The target is a DUF814 domain-containing protein from the Bacteroidota/Chlorobiota group.

Target sequence: METKDKEISEKFRKFEIDSGWTVYVGKNSENNDELTFRFAKPQDYWFHIRGASGSHTVLKGNQNITPPKDIIKKAASIAAYYSSQRNAKYVPVAFTQRKYVRKPKGANPGAVSVSKEEVVMVEPGLPKGEPTE

Starting minibinder sequence: MRFLSDDELEEWTLAFYRRALADGDEQAAYSLKNFLIEIRARKRGKEVLPGPAYGDEALYDAYIAELQQ

The two are predicted to dock like this:
């Protein structure tokens, strides 16, 4: 129990946001793949900045309920914060369910293909009181 | 979820790109321009793989340049 939680925190950043939703962010390219393809469930929401390099971000919570728009925007803002565009005013973030994300044969760590997506413009940022790392 | 087609994504992205230019928001314009390049490459049948190394802008810029060829 405690060892698994320590292993997760070594690989992923974790942010608890409103209404029982939790966001996880990969710390490097290999952790991004592990987050997306081993930690995330098919119905979990997946986020990635568009037009710049960035981490993979996964939203977990009650997957029988579509995340409210404000929750989507908060998760997207976190994804944008862990990107090369951290200091931008607004950036495009794509999001989809993990089941629409695949790892093409031979792709570099972190590189993925997305078959279906939606996009939002968000300001990069973290929830109040959370670490800036 | 309401997924966007590549045509809808291009229209959406271009609208925000024009707004970013009008506002002088150079960082938003960078991301939106690159996303336009990705969308257009995908429409031409190129494989588009977001996710080059986290925070490595030079690697990402090289990837974008390859898509334009």
């Amino acid at each position: 129990m405690e060892t698994k939680d320590k292993e997760i925190s070594e690989k992923f950043r974790k942010f608890e946001i409103d209404s029982g939703w939790t966001v996880y962010v990969g710390k490097n390219s290999e952790n991004n793949d592990e987050l997306t393809f081993r930690f995330a469930k098919p119905q979990d929401y997946w986020f990635h900045i568009r037009g710049a390099s960035g981490s993979h971000t996964v939203l977990k919570g009650n997957q029988n309920i579509t995340p409210p728009k404000d929750i989507i925007k908060k998760a997207a803002s976190i994804a944008a914060y862990y990107s090369s565009q951290r200091n931008a005013k607004y950036v495009p973030v794509a999001f989809t369910q993990r089941k629409y994300v695949r790892k093409p044969k031979g792709a570099n760590p972190g590189a993925v293909s997305v078959s279906k997506e939606e996009v939002v413009m968000v300001e990069p940022g973290l929830p109040k009181g959370e670490p800036t790392e | 979820m309401r997924f966007l087609s590549d045509d809808e994504l291009e229209e959406w992205t271009l609208a925000f790109y024009r707004r970013a230019l009008a506002d002088g928001d150079e960082q938003a314009a960078y991301s939106l321009k690159n996303f336009l390049i990705e969308i257009r490459a995908r429409k031409r049948g190129k494989e588009v793989l977001p996710g080059p190394a986290y925070g490595d802008e030079a690697l990402y810029d090289a990837y974008i340049a390859e898509l334009q060829q």

All structures and effects described here come from prediction, and no binding has been measured.

The first step is L32->Y, and computed binding goes down. In the binder's second helix, L32 lies against target P92 and M121. Tyrosine keeps these partners and also reaches target Y90, hydrogen bonding to its backbone. Farther away, however, binder Y54 loses target Y82 and R86. The larger ring may unsettle the overall fit, so an added hydrogen bond need not be a net gain. The starting design remains the current lead.

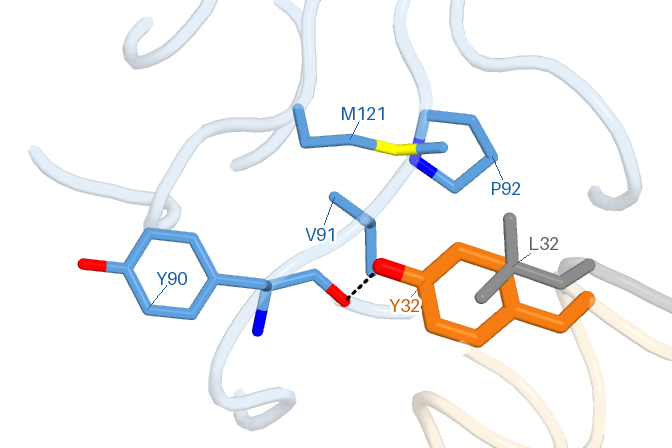
L32->Y beside target Y90, V91, P92 and M121, with the old side chain gray, the new one orange and target residues blue. Only one of the repeated predictions is pictured each time, with dashes for its possible hydrogen bonds; the text follows the consensus of the predictions, so the two can differ.

Step 2, S31->D + L32->Y + Y60->L, brings a large predicted loss. In the current lead, binder S31 and L32 meet target P92, while Y60 in the third helix hydrogen bonds to the backbone of target G51 and A52. The variant cannot be placed reliably on the target. Putting a charge beside proline and removing a hydrogen-bonding hydroxyl are both plausible costs, but they cannot be separated from the effect of Y32.

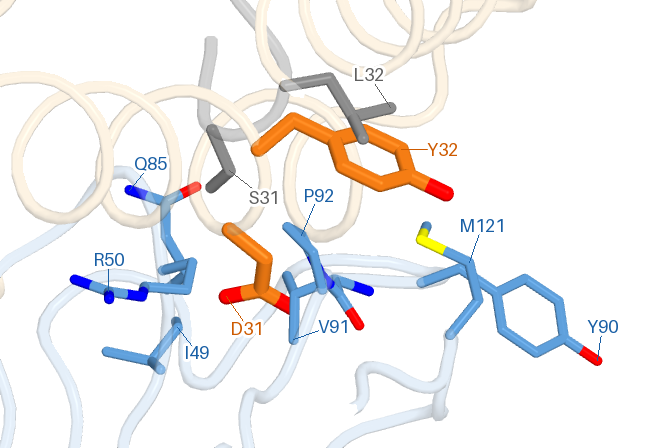
S31->D and L32->Y near target R50, Q85, Y90 and P92, with the variant laid onto the earlier design's pose.

With P52->F in step 3, predicted affinity holds about level. This proline, in the loop before the binder's third helix, only grazes target S53 and G54. Phenylalanine rests against S53, and its backbone hydrogen bonds to target H48 and G54. Meanwhile, binder Y54 and Y60 lose hydrogen bonds to target R86 and G51, respectively. Gains and losses appear to cancel, and the change is not kept.

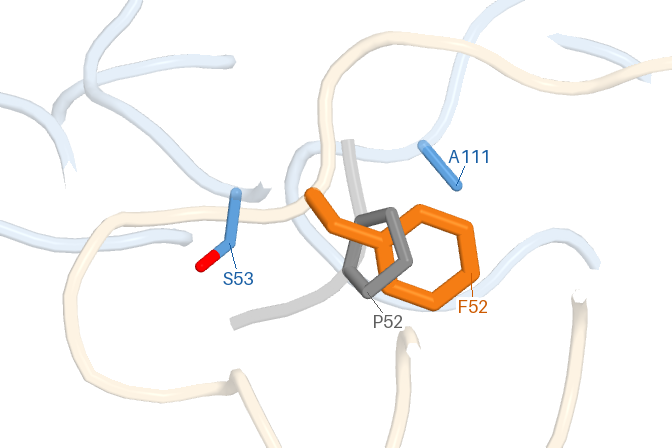
P52->F with target S53 and A111.

The calculation is indifferent to F16->Y in step 4. Either ring, projecting from the binder's first helix, lies against target M121. The added hydroxyl finds no hydrogen-bond partner on the target, which may be why it offers nothing. F16 stays.

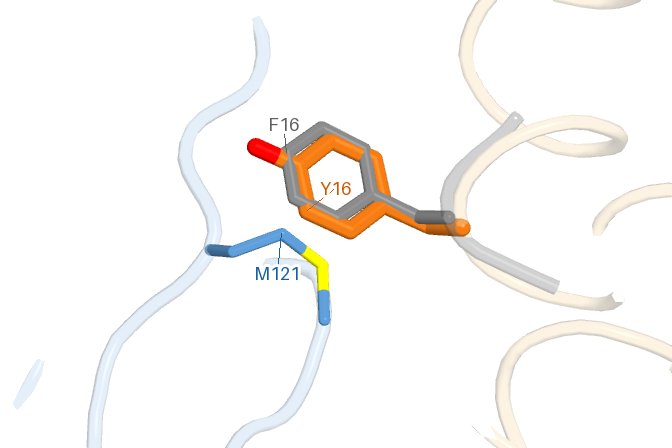
F16->Y next to target M121.

Step 5 tries A53->L, and computed binding hardly moves. The binder's loop alanine brushes target S29 and S53, and leucine merely brushes S53. A larger hydrophobic group is useful when there is a surface to bury it against, and it seems to find none here. Alanine is retained.

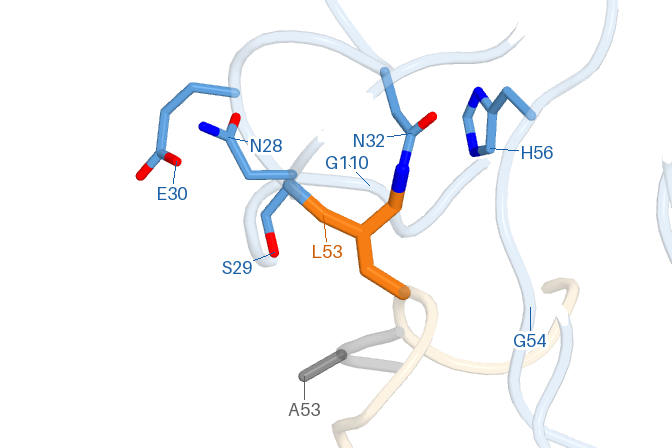
A53->L among target N28, S29, N32, G54 and H56.

Y30->E + S31->F + R42->L, in step 6, is strongly disfavored by the calculation. All lie in the binder's second helix. Y30 had leaned on target Q85, and R42 had formed a salt bridge with target E117, despite sitting near the like charge of target R50. Neither replacement holds a lasting contact. F31 reaches target Q85, V91 and P92, but the binder shifts and its L32 leaves P92. Crowding and the lost salt bridge could both contribute.

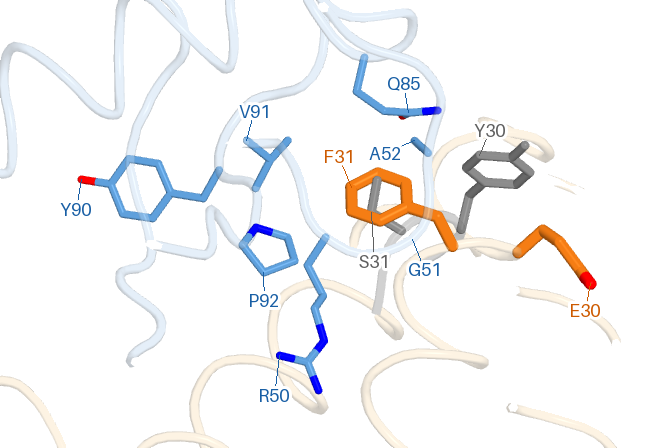
S31->F and Y30->E near target R50, A52, Q85, V91 and P92.

Step 7 combines M1->Y + F3->R + S31->A, and predicted affinity rises. At the binder's N-terminus, position 1 trades target Y45 and T96 for K69, I72 and V120, while keeping F95. R3 gives up target Y100 and lies along K116, E117 and E118, where a positive charge plausibly suits the glutamates. A31 only skims the surface around target P92, and binder Q27 gains a hydrogen bond to the backbone of target R86. No single change can take the credit, and all three enter the current lead.

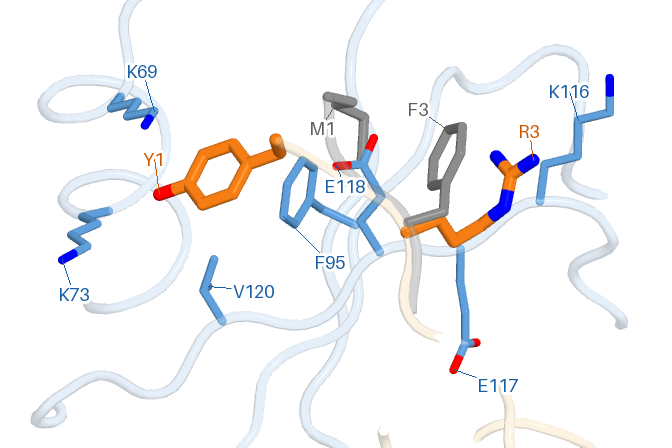
M1->Y and F3->R with target K69, F95, K116, E117 and E118, the old binder laid onto the new pose.

A53->R in step 8 is expected to make little difference. Binder A53 now sits against target S29, whereas arginine makes only glancing contact with S29, S53 and G54. Like leucine, it finds no firm partner, suggesting a tolerant position with little to offer longer side chains. It is not adopted.

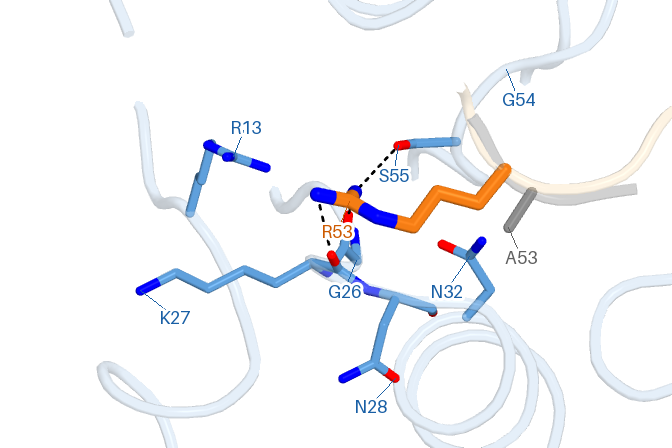
A53->R near target K27, N28, N32, G54 and S55.

In step 9, A28->K sends computed binding sharply down. Alanine in the binder's second helix lies against target Y90. Lysine touches Y90 too, but binder R19 loses that ring, W12 loses target V120 and R3 loses target E117. Since this change is made alone, it is informative: a long, charged side chain probably fits poorly here and displaces other contacts. A28 stays.

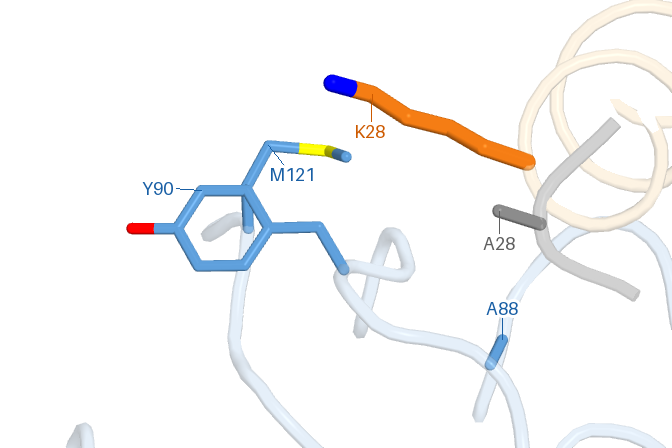
A28->K with target A88, Y90 and M121.

Step 10, L49->M, gives neither a predicted gain nor a loss. In the binder's loop, leucine contacts target V112 and S113, and methionine keeps only V112. The backbone hydrogen bond from binder G51 to target H48 also disappears. These differences evidently matter little, and the current lead stands.

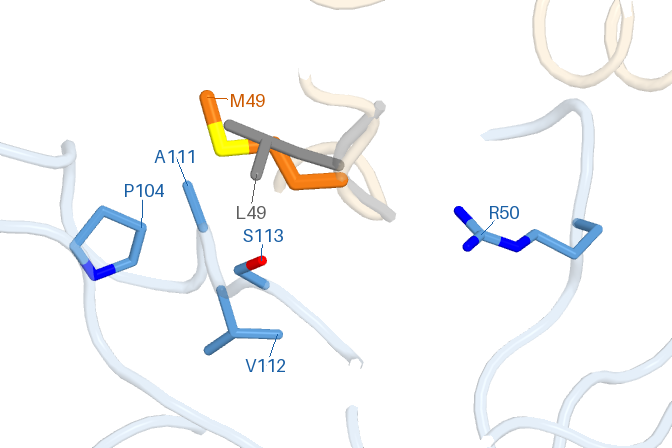
L49->M beside target R50, P104, V112 and S113.

Y1->M in step 11 leaves predicted affinity much as it was. The restored methionine meets the same target residues as tyrosine: K69, I72, F95 and V120. This reversal suggests that the gain in step 7 does not need Y1 and comes from R3, A31 or both. The current lead keeps its tyrosine.

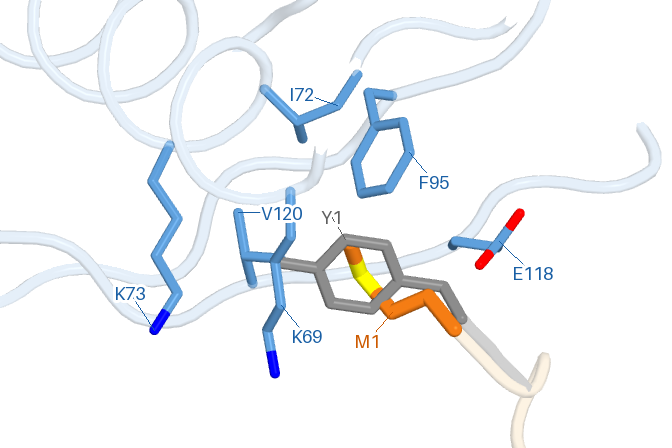
Y1->M with target K69, I72, F95 and V120.

Step 12 returns to P52->F, now alongside the changes from step 7, and computed binding goes up. The backbone hydrogen bond to target G54 persists, another forms to target H48, and the ring contacts target S53 and A111. Binder P50, G51 and E57 gain hydrogen bonds to target V112, H56 and S53, respectively. Unlike proline, phenylalanine has a backbone NH and more freedom to turn, which may help the loop settle. F52 joins the current lead, and the contrast with step 3 shows that a change's value can depend on the rest of the binder.

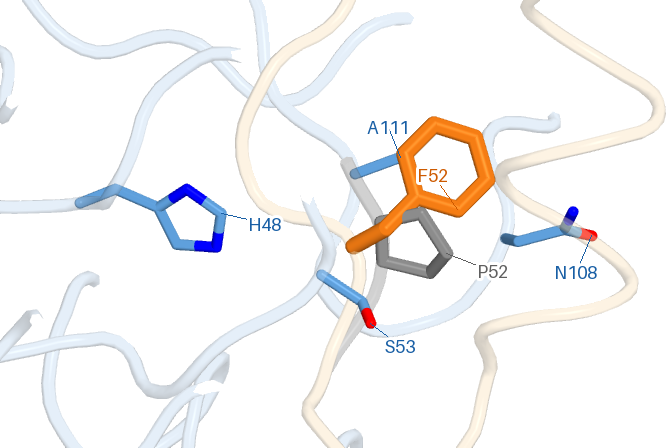
P52->F with target H48, S53, N108 and A111.

Y1->F + L9->E + L32->A, in step 13, is expected to hurt badly. Binder F1 keeps target K69 and F95 but loses I72. In the first helix, E9 scarcely reaches target V119, which leucine had covered. A32 gives up leucine's contacts with target Y90, P92 and M121. Stripping hydrophobic cover from this patch is the likely cost, although the individual shares are unknown. None is kept.

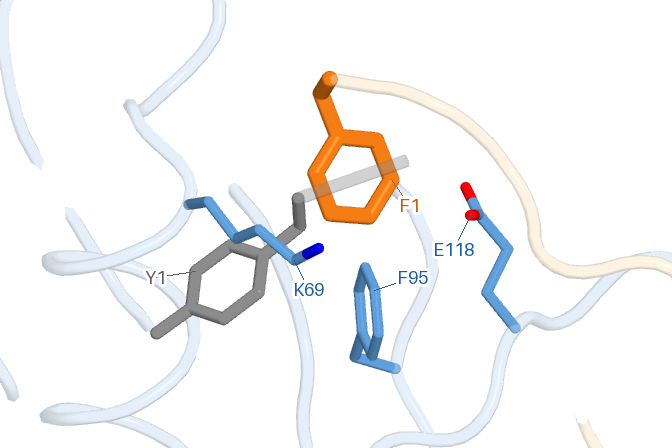
Y1->F near target K69, F95 and E118, with the old binder laid onto the new pose.

For L49->F in step 14, the calculation shows no real preference. Binder L49 now has only faint contact with the target, while phenylalanine settles on target P104. In exchange, binder F52 loses its backbone hydrogen bonds to target H48 and G54. The loop appears to trade one hold for another, and leucine remains.

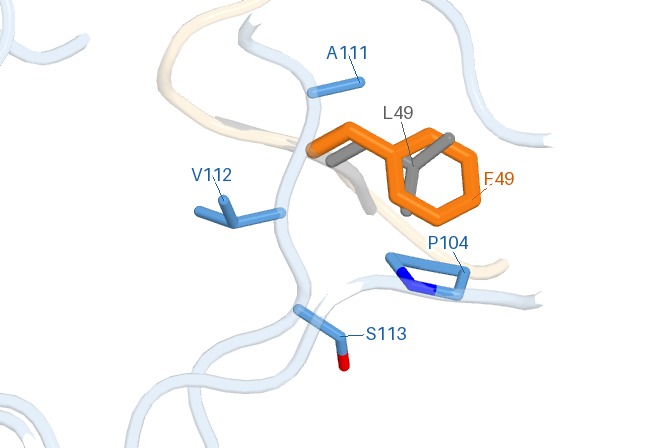
L49->F beside target P104, A111, V112 and S113.

Predicted affinity falls with step 15, Y30->G + A31->T + E38->F, all in the binder's second helix. G30 abandons tyrosine's contacts with target A52 and Q85. T31 stays against target G51 and adds a hydrogen bond to Q85, while F38 touches target R50 but cannot form glutamate's salt bridge. Binder Q27 also loses its hydrogen bonds to the backbone of target R86, N87 and A88. These losses, and glycine's tendency to weaken helices, may outweigh the new contacts. The set is dropped.

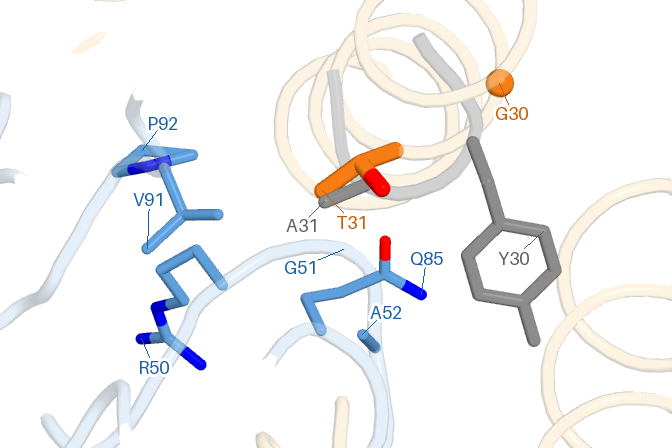
A31->T and Y30->G near target R50, G51, A52 and Q85.

Step 16, P50->V, is favored by the calculation. The binder's loop proline contacts target R50 and V112, with a backbone hydrogen bond to V112. Valine preserves all this and also reaches target W46, H48 and V114. Its branched, nonpolar side chain seems to fill this site better, enough to outweigh the hydrogen bonds that binder Y60 loses to target G51 and A52. V50 is carried into the current lead.

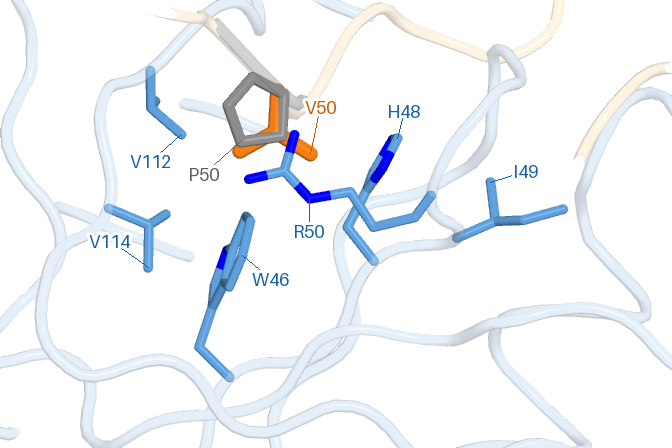
P50->V with target W46, H48, R50, V112 and V114.

Computed binding is roughly unchanged by F16->R in step 17. Binder F16 lies against target Y90 and M121, and arginine retains only M121. Its long aliphatic stem may stand in for part of the ring. As with tyrosine earlier, the position tolerates another large side chain without benefit, so F16 is kept.

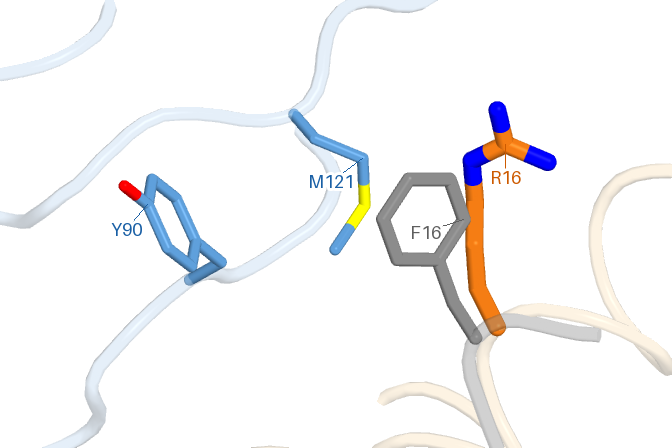
F16->R beside target Y90 and M121.

Step 18 tests F35->Y, with no appreciable predicted effect. From the binder's second helix, both rings contact target R50, P92 and V119. The hydroxyl adds no hydrogen bond to the target, so the shared ring seems to do the work. Phenylalanine stays.

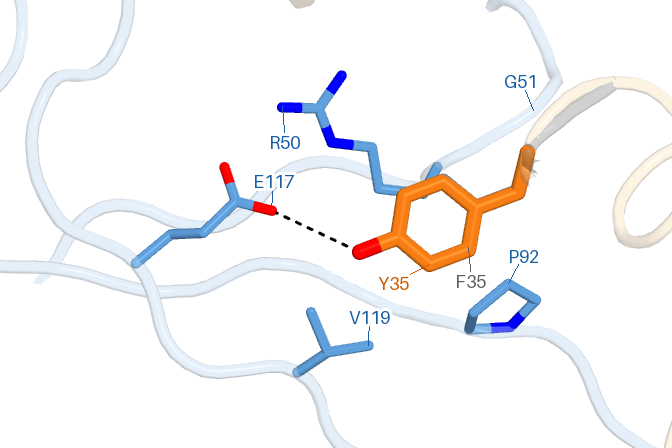
F35->Y with target R50, P92, E117 and V119.

The best design overall carries M1->Y + F3->R + S31->A + P50->V + P52->F. Its interface is modelled with confidence, and its predicted binding is far stronger than that of the starting design.

Final sequence: YRRLSDDELEEWTLAFYRRALADGDEQAAYALKNFLIEIRARKRGKEVLVGFAYGDEALYDAYIAELQQ

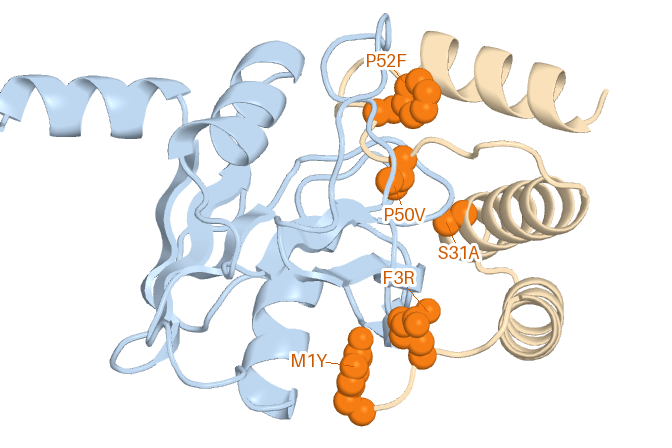
The whole final complex, with the target pale blue, the binder pale orange and the side chains that differ from the start as orange spheres.

The predictions favor hydrophobic cover over target Y90, P92, V119 and M121, supplied by binder L9, W12, F16, L32 and F35. Size matters here: binder position 28 prefers alanine to lysine, and position 32 prefers leucine to tyrosine. A small residue also seems the safer choice at binder position 31, although it was only varied in combinations.

Around this patch, the favored design places binder R3 by target E117 and E118, pairs binder E38 with target R50 and binder R42 with target E117, and uses binder Q27 to hydrogen bond to the target backbone from R86 to A88. Binder Y30 covers target A52 and Q85. Combinations that remove these salt bridges and Y30, or thin out the hydrophobic cover, are disfavored.

In the binder's loop, the predictions favor valine at position 50, against target W46, H48, V112 and V114, and, in the improved background, phenylalanine at position 52, with its backbone bonded to target H48 and G54. Binder positions 1, 16, 49 and 53 accept the single substitutions tried, with no predicted gain. The main things to avoid are extra bulk or charge where the second helix lies close to the target, and new contacts that come at the expense of established ones.